The target was bacterial elongation factor P: MKSLVTGNVLDKTFRSGDKVEVPEVEEKQMQFLYKEGVNYHFMDEATYDQIFIEESSLGDTKNYLKESMVITVLFYKGRTIGVDIQNFVNLTITQTEPGIKGDTAQNATKPAVLETGYTVQVPLFVEQGDVIKVDTRTGQYIERVQK

The starting antibody Fv, with heavy (HC) and light (LC) chains each numbered sequentially, was: VH: DVQLQESGPSLVKPSQTLSLTCSVTGDSSSIKAWSWIRKFPGNRLEYMGYVKTDGSTYYNPSLKSRISITRDTSKNQYYLDLNSVTTEDTATYYCANGGQEYWGQGTLVTVSA VL: DIVLTQSPATLSVTPGNSVSLSCRASQSVYSALHWYQQKSHESPRLLIKFASTLLSGIPSRFSGSGSGTDFTLSINSVETEDFGMYFCQQIWQKLMTFGGGTKLEIK

Predicted structure:
Amino acid sequence: MKSLVTGNVLDKTFRSGDKVEVPEVEEKQMQFLYKEGVNYHFMDEATYDQIFIEESSLGDTKNYLKESMVITVLFYKGRTIGVDIQNFVNLTITQTEPGIKGDTAQNATKPAVLETGYTVQVPLFVEQGDVIKVDTRTGQYIERVQK
Amino acid sequence: DVQLQESGPSLVKPSQTLSLTCSVTGDSSSIKAWSWIRKFPGNRLEYMGYVKTDGSTYYNPSLKSRISITRDTSKNQYYLDLNSVTTEDTATYYCANGGQEYWGQGTLVTVSA
Amino acid sequence: DIVLTQSPATLSVTPGNSVSLSCRASQSVYSALHWYQQKSHESPRLLIKFASTLLSGIPSRFSGSGSGTDFTLSINSVETEDFGMYFCQQIWQKLMTFGGGTKLEIK
Repeated sequence: MKSLVTGNVLDKTFRSGDKVEVPEVEEKQMQFLYKEGVNYHFMDEATYDQIFIEESSLGDTKNYLKESMVITVLFYKGRTIGVDIQNFVNLTITQTEPGIKGDTAQNATKPAVLETGYTVQVPLFVEQGDVIKVDTRTGQYIERVQK
Repeated sequence: DVQLQESGPSLVKPSQTLSLTCSVTGDSSSIKAWSWIRKFPGNRLEYMGYVKTDGSTYYNPSLKSRISITRDTSKNQYYLDLNSVTTEDTATYYCANGGQEYWGQGTLVTVSA
Repeated sequence: DIVLTQSPATLSVTPGNSVSLSCRASQSVYSALHWYQQKSHESPRLLIKFASTLLSGIPSRFSGSGSGTDFTLSINSVETEDFGMYFCQQIWQKLMTFGGGTKLEIK
């Protein structure tokens, strides 16, 4: 949920020296704590205030959120308008099938379910329990992280 | 870089008000809340409360009738007032930011007749 | 109130050995738990925030783990500068309570 920025697009400065009311987007560093139903709960690292963001508002970001992860949350007039997440996250595979022995197809892949519930395509050598690096911008497997 | 420093009396008589100041220097622009914590003899830590940049406060219920935490942002100072003290309020008092990454050095306050 | 129980109360260790300190919460605090070190005559120093995040400038021999109700602070290869008091704190509720502490001392 990045790329959406509003409020600042319509600003104009009317007079030199006067205070101008400019709508501001606020950024807060927030720790993901837990999910309850469709609500993802976060805590502000500076004040410990808690908020939630609905799954529909998070979009694909939900696929990369694990407990204790910090993200940037964007606010406009006290309302959540977006989130910004780091480009890469390491996630543990909870379920995948063993690779097929003797497969000759180059770049063959298989589905793997991550600890977040997200399913990603991985190389056949990747096993259940492995930690993998995922690109949060594309949703794609990058590499296996050393066990 | 942020520095916090507690100041105030080291000795207070029972029934009086304990008043402490937290002075903040350096770049505090990222700090959004200010806390007071105390450590009793015997190494027990107690969270006392906070004040946020917007003026809102929280006070430990065990202290709520006696405590006030206020601020003067123009002086970059934060204040603790604890009314009607007893010897049980003898402790080292610390100020810290809301995330508790920055702590003052602490000031020992003894409540004694 | 959320009660945090730290164990053991005192831990004697020879420098170079590894140790683990326990903090148990009376109810789930999820990952909202901090670890502090306090040496004699110093203020508390935040070591680990949100159960497992090591603060900048803290030696990598320190690590934290756990969530919910059971938390562990681990120190690999204890150094002489590590001796002192260790406290856990939950920040889940506005009333942010501390554990009773573990004293780490030289054996």

Every structure and effect described here came from computational prediction, not from measurement.

The first design swapped F to Y at LC position 50, in CDR-L2, where the phenylalanine lay against target Q31, L33, M43 and E45. With this swap, affinity was predicted to fall sharply, so the start remained the parent sequence, the best so far. No reliable pose emerged. The added hydroxyl may have been hard to accommodate, but no contacts could confirm that.

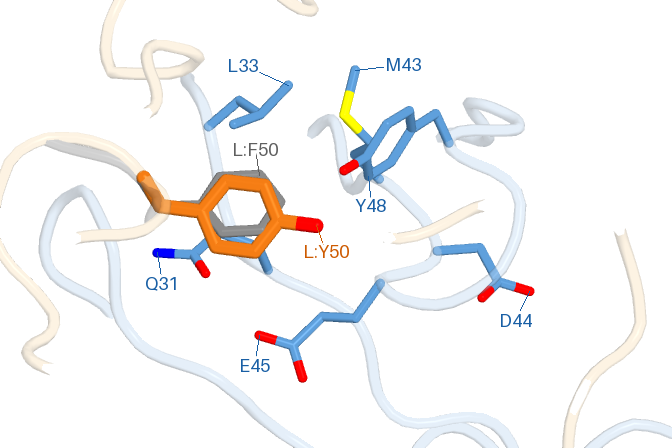
F to Y at LC position 50, overlaid on the parent pose, with the old side chain gray, the new one orange, and target Q31, L33, M43, E45 and Y48 blue. In every panel, a dashed line is a polar contact in that particular model; the text counts only contacts that most of the models share.

Next came A to Q at HC position 33, in CDR-H1, where the alanine only grazed target A46 and T47. Under this swap, the modelled interface became stronger, and the design became the parent sequence. The glutamine rested against target T47 and hydrogen-bonded to its backbone, while LC F50 gained contact with target Y48. The longer, polar side chain probably bridged a gap that alanine could not.

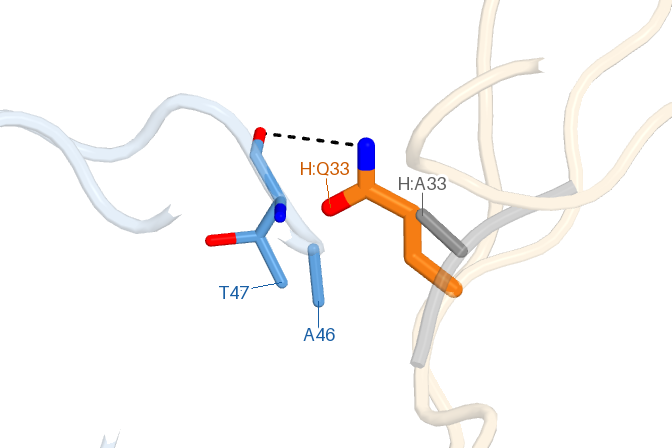
A to Q at HC position 33, with target A46 and T47.

In CDR-H3, a design swapped G to A at HC position 98, where the glycine brushed target A46 and Y48. The mutation severely compromised predicted affinity and was dropped. The complex could not be modelled with confidence. Perhaps there was no room for a methyl group, or the loop needed a backbone shape that glycine adopts more easily.

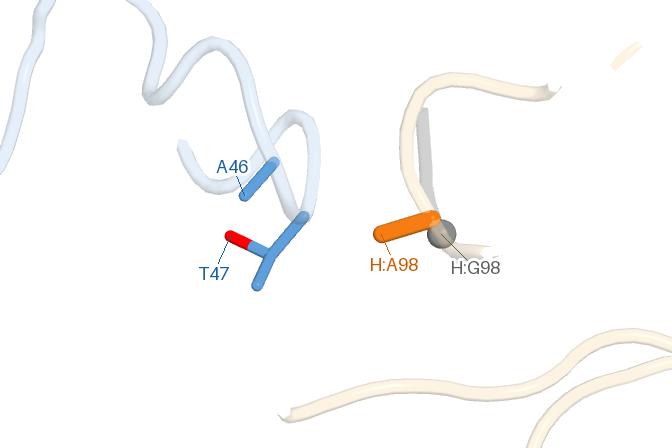
G to A at HC position 98, overlaid on the parent pose beside target A46 and T47.

Then came Q to D at LC position 93, a CDR-L3 site with no lasting target contact. Compared with the parent sequence, it produced tighter predicted binding and was carried forward. The aspartate made no steady contact either, and HC Q100 lost its hydrogen bond to target Y48, so the contacts did not explain the gain.

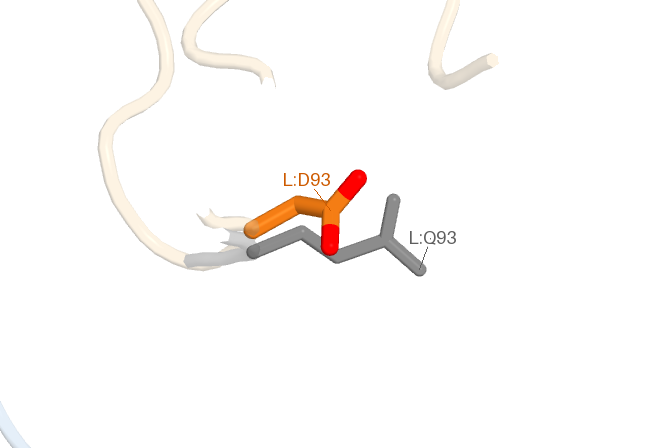
Q to D at LC position 93, with no target residue near enough to draw.

The next swap was G to S at HC position 99, in CDR-H3. The glycine backbone hydrogen-bonded to target Y48 and to the backbone of target A46. Our model suggested that the swap enhanced recognition of the target, and it joined the parent sequence. Serine kept both bonds, while LC K49 lost its salt bridge to target E45. No new contact explained the improvement, though a small side chain may have steadied the loop without crowding it.

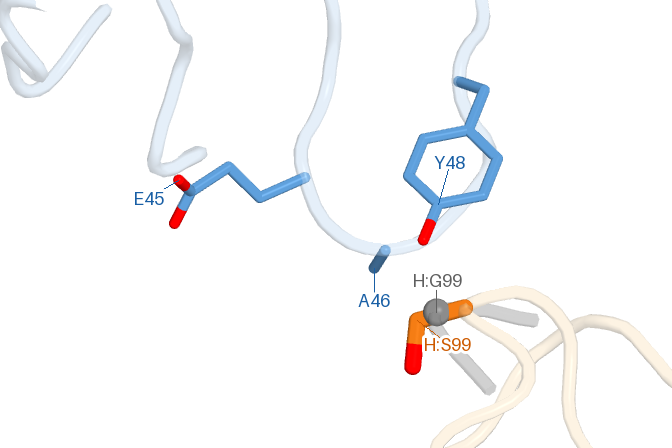
G to S at HC position 99, with target E45, A46 and Y48.

Another design swapped F to W at LC position 50, whose ring now touched target Q31, M43, E45 and Y48. With tryptophan there, affinity was expected to decrease, and the parent sequence stood. Tryptophan kept those partners and added target L33, and LC S31 gained a hydrogen bond to target S68, but LC A32 came away from target M43. The larger ring may have bought its extra contacts by disturbing the neighbouring fit.

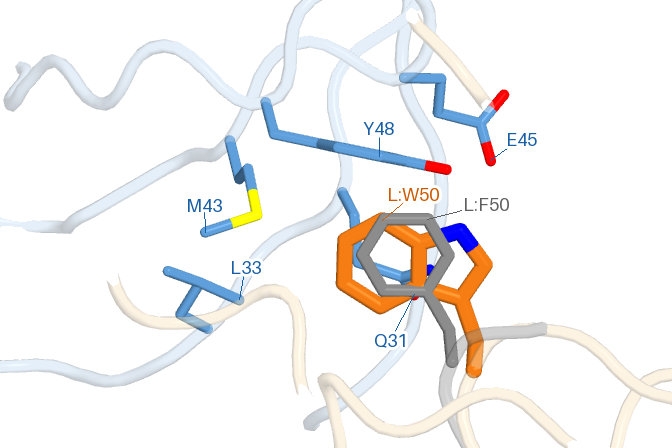
F to W at LC position 50, with target Q31, L33, M43, E45 and Y48.

Next was S to I at HC position 99, where the serine's backbone bonded to target A46 and Y48. Under this swap, the computed interface became far weaker, so serine stayed. Isoleucine pressed against both target residues and kept the bond to Y48, but lost the one to A46. Its bulk probably fitted poorly where the two backbones approached each other.

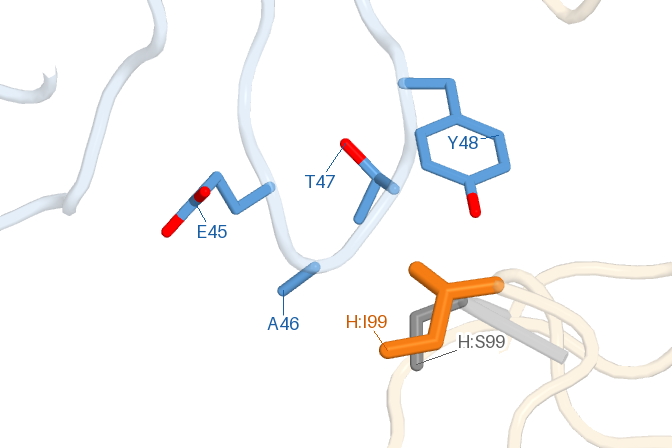
S to I at HC position 99, with target E45, A46, T47 and Y48.

The same serine, with its backbone bonds, was then swapped S to D at HC position 99. The mutation greatly reduced predicted affinity and was discarded. Both bonds survived, and the aspartate also lay against target A46 and Y48, so lost contacts were not the explanation. The likelier cost was confining a larger, negatively charged group near target E45.

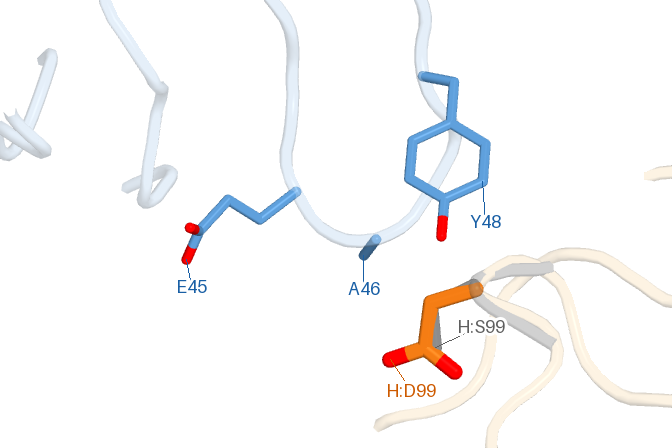
S to D at HC position 99, with target E45, A46 and Y48.

In CDR-L1, a design swapped S to R at LC position 31, where the serine skimmed target Q31, F32, L33 and S68. Compared with the parent sequence, it produced roughly equivalent predicted binding and was not adopted. Arginine reached target E67 and S68 and formed a salt bridge with E67. The cost of shedding water and ordering a long side chain may have cancelled that benefit.

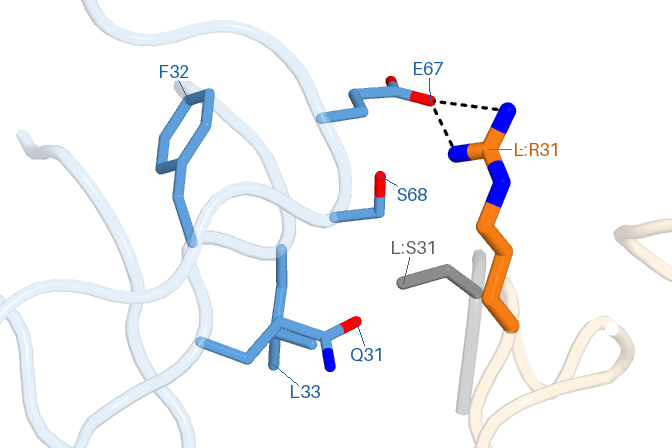
S to R at LC position 31, with target Q31, F32, L33, E67 and S68.

Then came K to R at HC position 52, in CDR-H2, where the lysine formed a salt bridge with target D49. Our model suggested that this hindered recognition, and lysine was retained. Arginine kept the bridge, and LC K49 regained its own with target E45, but HC Q33 lost its bond to the target T47 backbone. The broader charged group may have unsettled that neighbour.

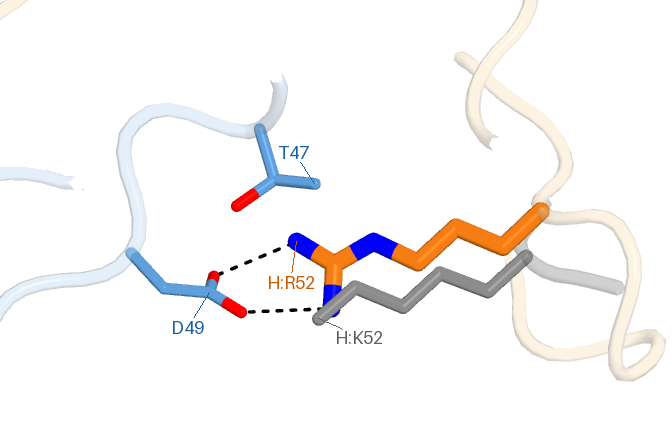
K to R at HC position 52, with target T47 and D49.

The following design swapped Q to N at HC position 100, in CDR-H3, where the glutamine by now made only glancing contact with target Y48. With this swap, affinity was predicted to decline, leaving the parent sequence unchanged. Asparagine had no persistent target contact. Its shorter reach may have mattered, although so faint a contact was a thin explanation.

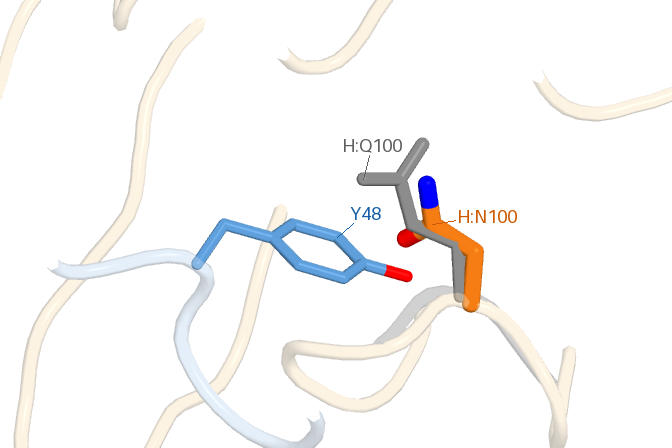
Q to N at HC position 100, with target Y48.

Next was H to D at LC position 34, in CDR-L1. The histidine both hydrogen-bonded to target Y48 and sat against it. Under this swap, the modelled interface became weaker, and histidine stayed. Aspartate preserved the hydrogen bond but not the packing. HC S99 and LC K49 gained contact with target Y48, and that lysine bonded to the target E45 backbone, yet these apparently could not make up for trading a ring for a charge.

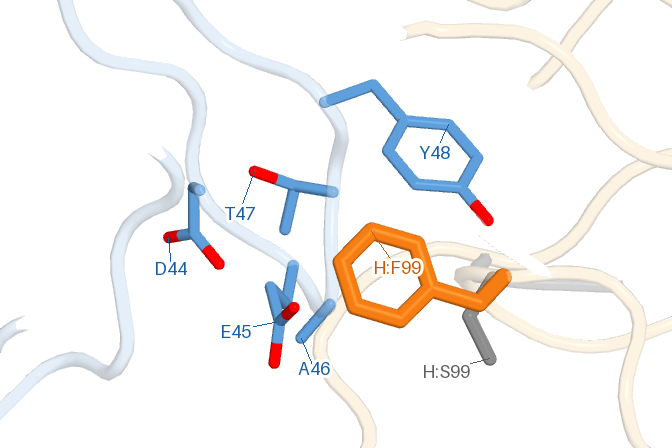
H to D at LC position 34, with target Y48.

A design then swapped F to T at LC position 50, replacing the ring that met target Q31, M43, E45 and Y48.

Before that design, and ahead of the histidine swap, had come S to F at HC position 99.

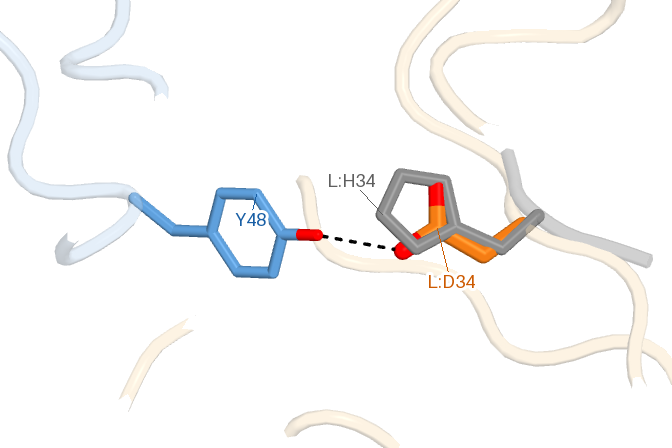

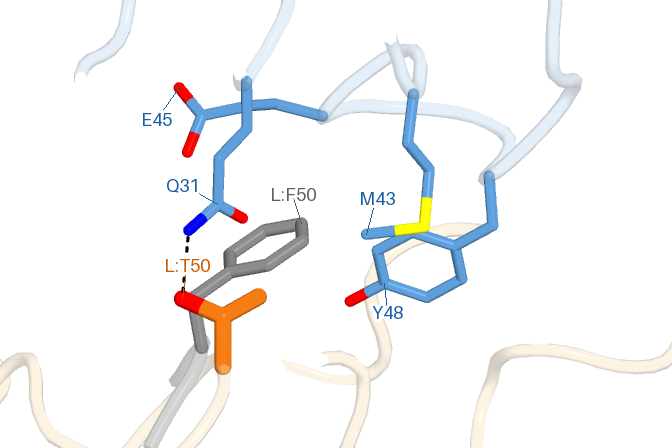



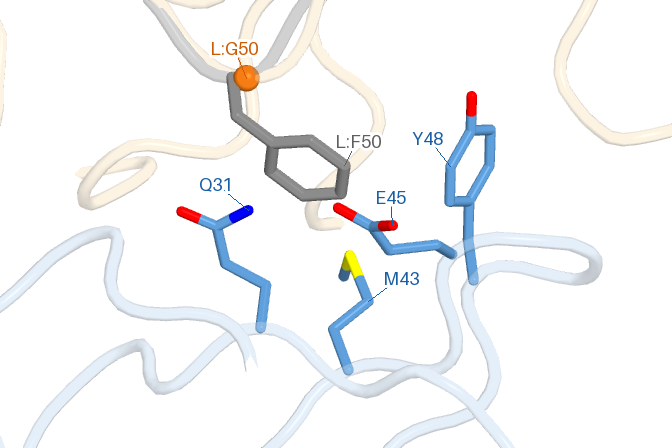

VH: DVQLQESGPSLVKPSQTLSLTCSVTGDSSSIKQWSWIRKFPGNRLEYMGYVKTDGSTYYNPSLKSRISITRDTSKNQYYLDLNSVTTEDTATYYCANGSQEYWGQGTLVTVSA VL: DIVLTQSPATLSVTPGNSVSLSCRASQSVYSALHWYQQKSHESPRLLIKFASTLLSGIPSRFSGSGSGTDFTLSINSVETEDFGMYFCQQIWDKLMTFGGGTKLEIK



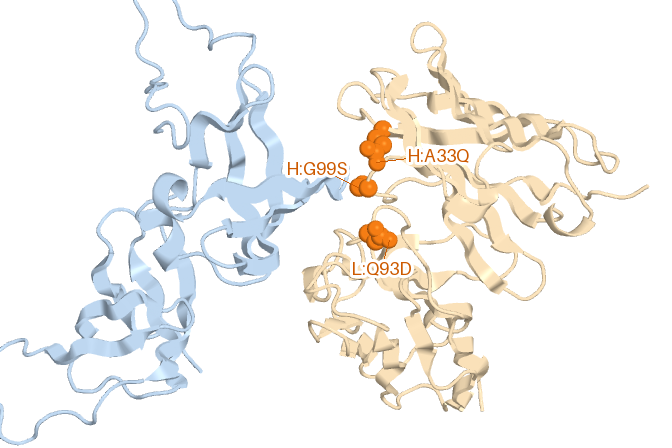